Designing a nanobody against a DUF327 domain-containing protein

The target is a DUF327 domain-containing protein from Eubacteriales, and the sequence used here may be a single domain of it. The site is mostly helical, with a little loop, and mixes nonpolar side chains and tyrosines with lysines and acidic residues.

Target sequence: MKIQGVNSNRMVELKDNRIQTKNDFSDNLMKSYQSATKEELENYIKEIKKKGSRLAATKSYVDVKNYKETIKKYLKTVVEYTYSLNKNLGFWENQYYSTVDTINEKLEELTKEILKEEKETLKISSAIDNIQGLLVDIYK

The binder is a nanobody (VHH) of 113 residues, which starts as: QVQLVESGGGLVQPGRSLRLSCAASGYTLSNRPIAWYRQAPGKQRELVASIDQLDVTRYADSVKGRFTISRDNGKNTVYLQMNSLKPEDTAVYYCNVVREDYWGQGTQVTVSS

Predicted structure:
């Protein structure tokens, strides 16, 4: 993931809300920012779940595209949120790219399945459930 | 053999634009996380912009609003559009496949009167 001498670490520090700045003064500002952005992330997660359910029901390519686009918006917000909390995110970035790799694989599986003449509902539902879990885990 | 070739660098005046290209051979860039880094003399290489496997982009604060990373899978190429260039953007620019150790040779960008 990283260039020469890549500096890792920092995902472990999200549990403590920017553990590198444990100053109460700084913590109050960070908590306020996190709350607003966290609500936005939760709203995206709900929207993605709704679009996943629609996709499972309609099994249409248009709904795959709409589902994917909403996931992209969510991931953009996750990236912006996480970077606002921590300047040194090498470990988190590695986990992020690994998780996005898996999400992309599942989206490709969905697209292939939707394009089949005989679609397997369980494969579609399973991929959607897997993606949902990955999206919830990525920012926590 | 995998090769990344950066191009499009040059000497330009402040406020002008350049478009850098990162073309790959022996390797497919589609659905891969690609990043642009830059290194000024005597400084460490720093991330400028990245595009992930789902085309989600990220930018260093110093270039937000001025630089745009994009990908053309048909040409197996990633671009960095650099607008409103400033002298502090002077550096060698490298593209890299994130999580892989594939680097190009770099392309020099010099922003000077």
């Amino acid at each position: 993931m990283k260039i020469q001498g890549v500096n890792s670490n920092r995902m472990v520090e999200l549990k403590d809300n920017r553990i590198q700045t444990k100053n109460d003064f700084s913590d109050n500002l960070m908590k306020s920012y996190q709350s607003a952005t966290k609500e936005e992330l939760e709203n995206y997660i709900k929207e993605i779940k709704k679009k996943g359910s629609r996709l499972a029901a309609t099994k249409s390519y248009v709904d795959v595209k709409n589902y994917k686009e909403t996931i992209k918006k969510y991931l953009k917000t996750v990236v912006e949120y996480t970077y606002s909390l921590n300047k040194n995110l090498g470990f988190w970035e590695n986990q992020y790219y690994s998780t996005v790799d898996t999400i992309n694989e599942k989206l490709e599986e969905l697209t292939k399945e939707i394009l089949k003449e005989e679609k397997e509902t369980l494969k579609i539902s399973s991929a959607i459930d897997n993606i949902q879990g990955l999206l919830v885990d990525i920012y926590k | 053999q995998v090769q990344l070739v950066e191009s499009g660098g040059g000497l330009v005046q402040p406020g002008r634009s350049l478009r850098l290209s990162c073309a790959a051979s022996g390797y497919t860039l589609s659905n891969r996380p690609i990043a642009w880094y830059r290194q000024a003399p005597g400084k460490q290489r720093e991330l400028v912009a990245s595009i992930d496997q789902l085309d989600v982009t990220r930018y260093a604060d110093s270039v937000k609003g001025r630089f745009t990373i994009s990908r053309d899978n048909g040409k197996n190429t990633v671009y960095l559009q650099m607008n409103s260039l400033k002298p502090e953007d002077t550096a060698v620019y490298y593209c890299n496949v994130v999580r892989e150790d594939y680097w190009g040779q770099g392309t020099q960008v010099t922003v000077s009167s």

Numbering runs sequentially along each chain, not by an antibody scheme. At the start, the binder meets the target through N31 and P33 in CDR1, much of the stretch from D52 to R58 in CDR2, and V98 and R99 in CDR3. Each variant is made from the best design so far, the current lead, and compared with it. All structures and outcomes here are computed predictions, and none has been checked by experiment.

The first variant combines D52Q in CDR2 with R99F in CDR3, and leaves the binder's predicted hold on the target far looser than at the start. Binder D52 hydrogen-bonds to target Y96 and rests against Y96 and Y97, while binder R99 lies against target Y97 and forms a salt bridge with D101. The variant cannot be placed reliably on the target, so its contacts are unknown, and neither change can be blamed alone.

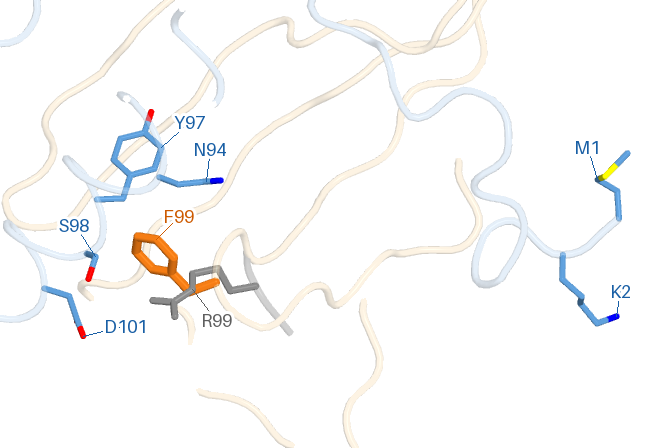
R99F is shown near target N94, Y97, S98 and D101, with the old side chain in gray, the new one in orange and target residues in blue. Here and below, any dashes link polar atoms that lie close in one sampled model; the text goes by what most predictions agree on, which may be fewer bonds.

For L54S, in CDR2, the computed outcome is a large loss in engagement of the target. The leucine sits among target K72, V100, N104 and L107, and with serine no dependable binding arrangement emerges. A small polar side chain probably cannot cover the nonpolar surface of V100 and L107.

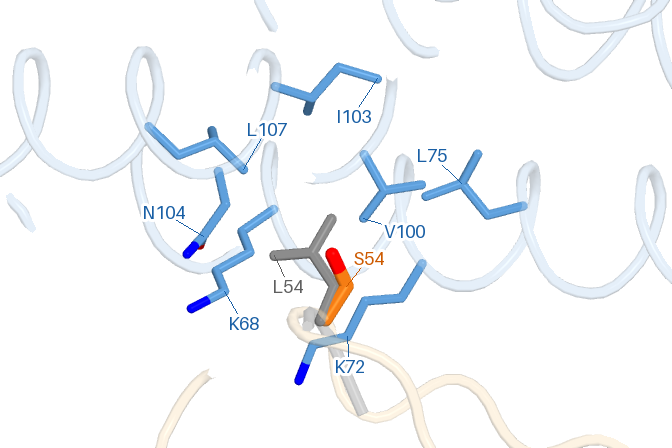
L54S, laid onto the earlier design's pose, is shown with target K72, V100, N104 and L107.

R58L, also in CDR2, seems to enhance predicted affinity. The arginine leans on target V79 and Y83 and forms a salt bridge with E93. Leucine gives up that bridge, keeps V79 and Y83, and adds contact with target E80 as the binder shifts position. A compact nonpolar side chain may suit this patch better than a long charged one. This variant becomes the current lead.

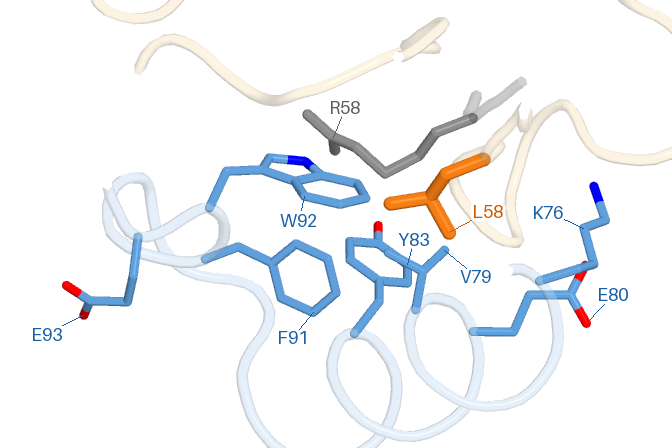
R58L is shown with target V79, E80, Y83 and E93.

Consider R99L. It is predicted to help binding. In the current lead, R99 lies against target Y97, hydrogen-bonds to its backbone and pairs with target D101. Leucine retains only the packing against Y97, while neighbouring binder V98 gains contact with target E93. Nonpolar contact with the tyrosine may be worth more here than polar bonds that must compete with water. R99L is carried forward alongside R58L.

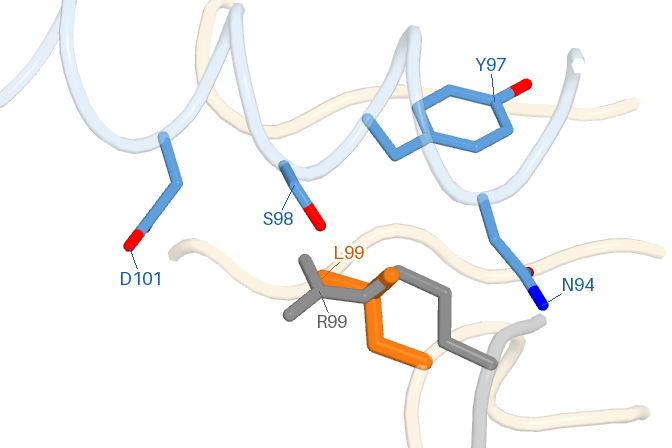
R99L is shown with target N94, Y97, S98 and D101.

If D52F goes ahead, the current lead is expected to remain by far the better binder. D52 hydrogen-bonds to target Y96 and fits against Y97 and V100, whereas the phenylalanine variant has no trustworthy placement. The ring cannot make that hydrogen bond and may also be too bulky for the space.

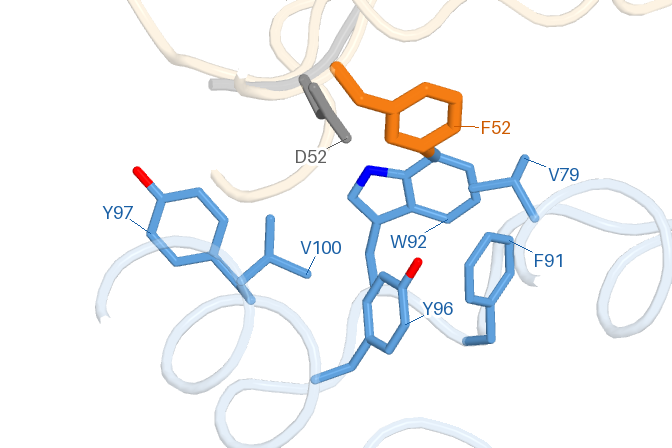
D52F is shown with target Y96, Y97 and V100.

The model suggests that L58M leaves affinity much lower than before. In the current lead, L58 touches target V79, E80 and Y83, and by now the loop residue L89 too. Methionine holds on to only V79 and Y83. Both side chains are nonpolar, so the branched shape of leucine appears to matter.

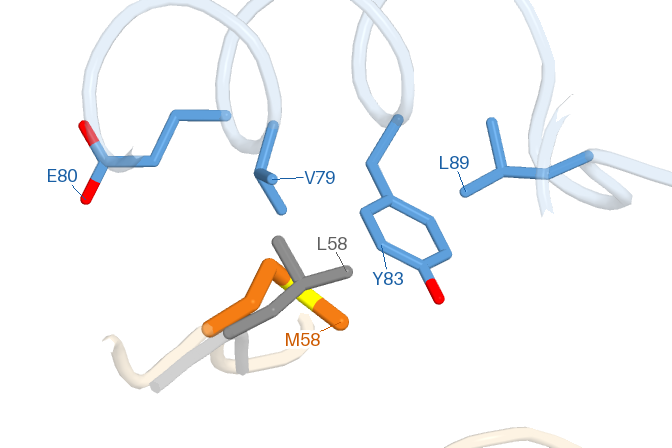
L58M is shown with target V79, E80, Y83 and L89.

V56G, in CDR2, leaves the modelled grip on the target far looser than that of the current lead. The valine nestles against target K72, L75 and K76, where the lysines' long carbon chains can offer nonpolar surface. With glycine, the bound arrangement is uncertain. Removing the side chain probably costs this packing and may make the loop more flexible.

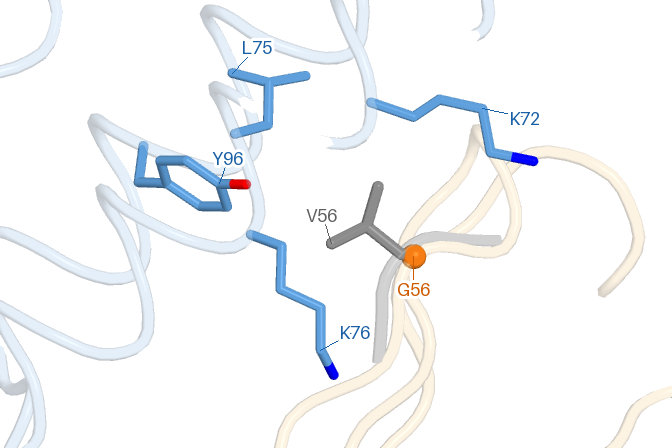
V56G, laid onto the earlier design's pose, is shown with target K72, L75 and K76.

The predicted result of L54Q is a large loss in target engagement. L54 now contacts target V100, N104 and L107, and its backbone hydrogen-bonds to target K72. The glutamine variant yields no reliable complex. Glutamine is much nearer to leucine in size than serine is, which suggests that this position needs nonpolar character as well as bulk.

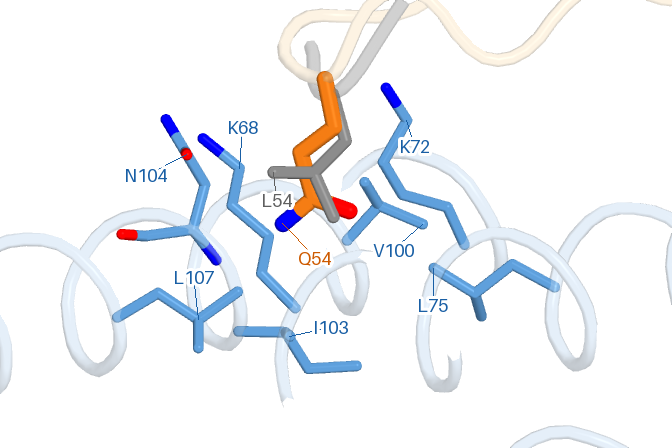
L54Q, laid onto the earlier design's pose, is shown with target K72, V100, N104 and L107.

L54W appears to diminish predicted affinity sharply. Tryptophan keeps the backbone bond to target K72, spreads over K68, I71, K72, L75, N104 and L107, and hydrogen-bonds to N104, but it loses V100. The binder shifts, and other contacts change. For example, binder L47 leaves target Y83, binder V56 trades target L75 for V79, and binder Q53 swaps packing against target D101 for a hydrogen bond. The large ring may push the binder out of a better fit, so a longer list of contacts need not mean a better design.

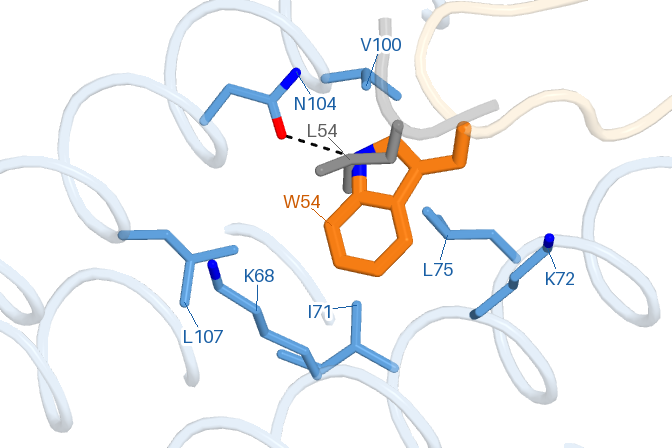
L54W is shown with target K68, I71, K72, L75, V100, N104 and L107.

Now take P33A in CDR1 together with V98P in CDR3. The pair helps binding in the model. Both positions touch target Y97 before and after. Position 98 loses its contact with target E93, and binder D52 gains packing against target Y96. These small differences do not clearly explain the gain. Proline restricts the backbone, so removing one and adding another may settle the loops around Y97, but neither change can be credited separately. Both join the current lead.

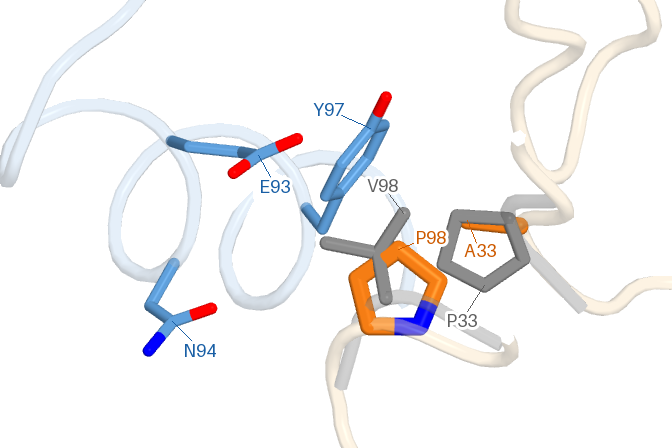
P33A and V98P are shown with target E93, N94 and Y97.

If L58M is made in this new background, the current lead is predicted to stay the better binder. Methionine again keeps target V79 and Y83 while losing E80 and L89. The penalty is smaller than before, but its recurrence supports a preference for leucine's shape.

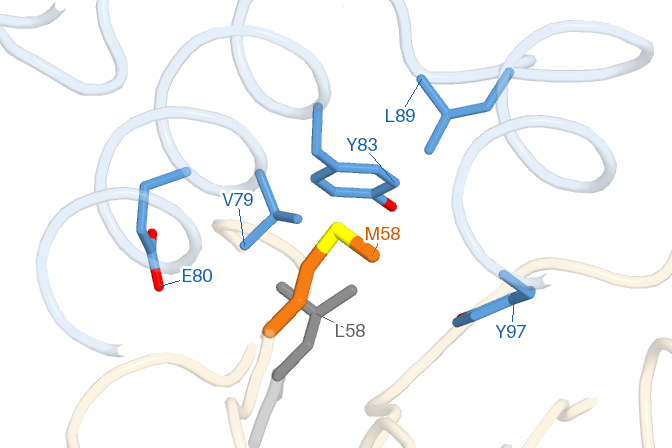
L58M is shown with target V79, E80, Y83, L89 and Y97.

The model suggests that L58I with L99D leaves affinity far lower. Isoleucine retains target V79 and L89 but loses E80 and Y83. Binder L99 rests against target N94 and Y97, whereas aspartate only grazes Y97. Altered branching at 58 could be responsible, as could a negative charge at 99 near an acidic part of the target, and this variant cannot separate the two.

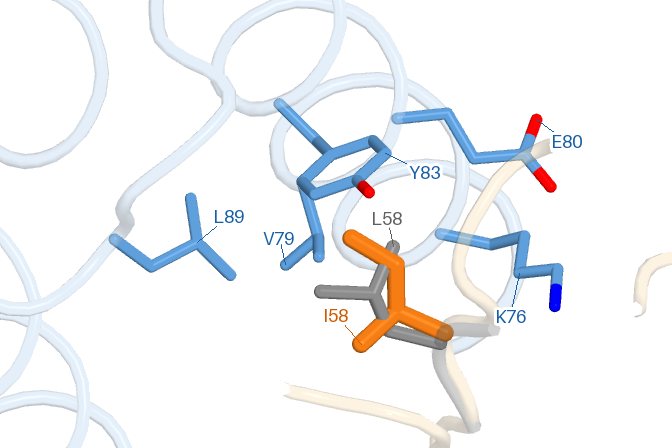
L58I is shown with target V79, E80, Y83 and L89.

D52E with L99M leaves the predicted hold on the target much looser. Glutamate loses the aspartate's hydrogen bond to target Y96 and its close fit against Y96, Y97 and V100, merely brushing L89 and Y97. Methionine at 99 keeps target Y97 but not N94. Elsewhere, binder R32 gains a salt bridge with target D101, but binder S50 loses its hydrogen bond to target Y97, and binder Q53 and L54 lose packing against target D101 and V100, respectively. The longer acid may disturb CDR2, though the methionine may share the blame.

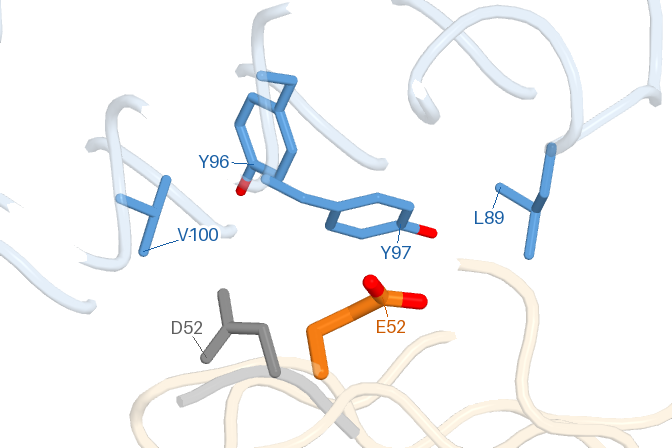
D52E is shown with target L89, Y96, Y97 and V100.

For Q53Y, in CDR2, the modelled outcome is a large loss of engagement. Glutamine hydrogen-bonds to the backbone of target Y97 and sits against V100 and D101. Tyrosine touches the same residues but lacks the hydrogen bond, and its added bulk apparently does not compensate.

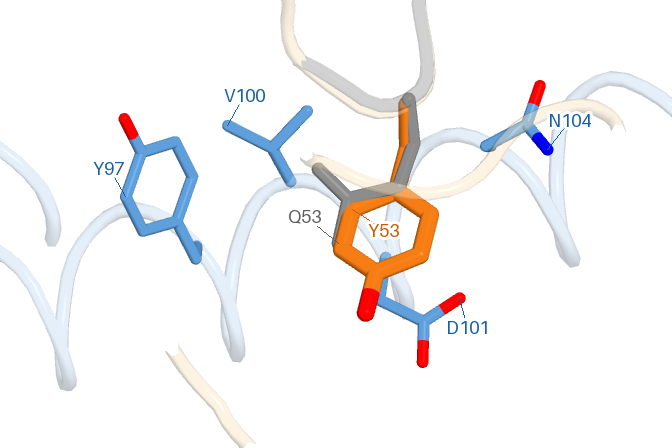
Q53Y is shown with target Y97, V100, D101 and N104.

L99Y seems to reduce predicted affinity. Leucine contacts target N94 and Y97, while tyrosine contacts N94 and S98. Moving off Y97, a residue that all three binder loops touch, is a plausible cause.

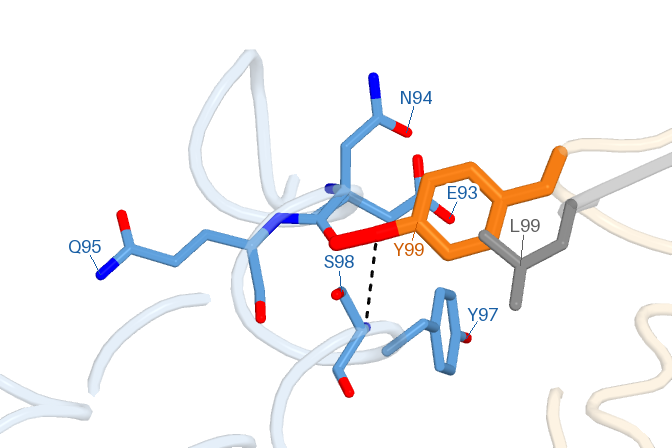
L99Y is shown with target N94, Y97 and S98, with the old binder laid onto the new pose.

Consider N31Y in CDR1 together with L58G. The combination is predicted to hurt binding severely. N31 only skims target D101, N104 and E108, whereas L58 is seated against target V79, E80, Y83 and L89. The variant cannot be positioned with any certainty. Losing the leucine side chain is a likely cause, given the other results at 58, but the new tyrosine may contribute.

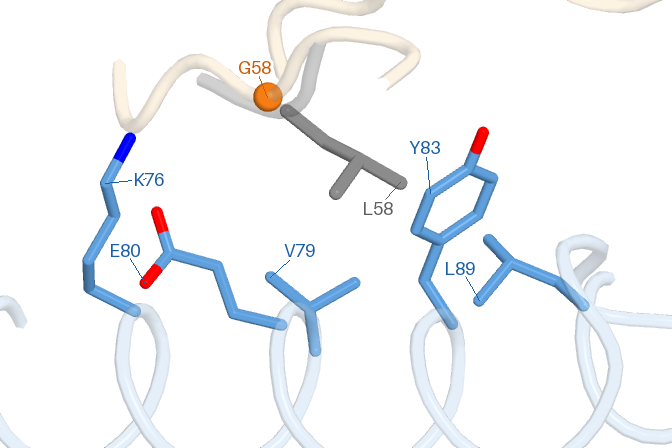
L58G, laid onto the earlier design's pose, is shown with target V79, E80, Y83 and L89.

The best design overall carries P33A, R58L, V98P and R99L. It is predicted to bind far better than the starting nanobody, and its interface is modelled with confidence.

Final sequence: QVQLVESGGGLVQPGRSLRLSCAASGYTLSNRAIAWYRQAPGKQRELVASIDQLDVTLYADSVKGRFTISRDNGKNTVYLQMNSLKPEDTAVYYCNVPLEDYWGQGTQVTVSS

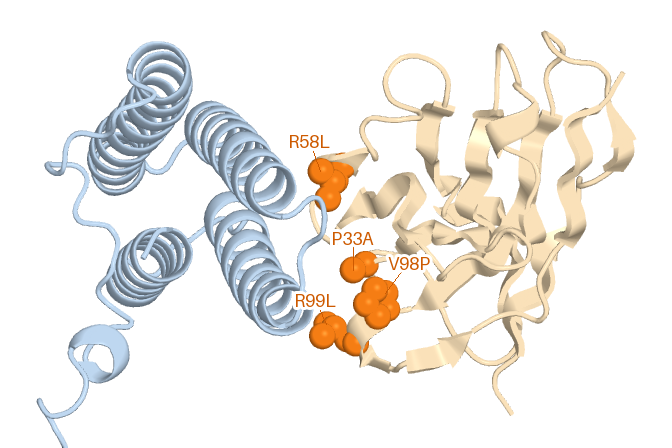
The whole final complex is shown with the target in pale blue, the binder in pale orange and the side chains that differ from the start as orange spheres.

The predictions favor an interface carried largely by CDR2, with medium-sized, branched nonpolar side chains against the target's helices. Binder L54 covers target V100, N104 and L107, binder V56 meets target K72, L75 and K76, and binder L58 fits against target V79, E80, Y83 and L89. Beside these, the predictions favor well-placed polar groups: an aspartate at 52 that bonds to target Y96, and a glutamine at 53 that bonds to the backbone of target Y97.

Around target Y97, the favored binder residues are leucine at 99 and the pair A33 and P98, with S50 supplying a hydrogen bond. The final model also has hydrogen bonds from binder T57 to target K76 and from binder Y37 to target E93, and a salt bridge from binder D61 to target K87, although no variant changes S50, T57, Y37 or D61.

The predictions argue against polar or very large side chains at 54, glycine at 56, methionine at 58, phenylalanine at 52, and tyrosine at 53 or 99. At both 58 and 99 they prefer leucine to an arginine that makes a salt bridge. On this target, they favor close nonpolar fit at those positions while the hydrogen bonds of CDR2 stay intact.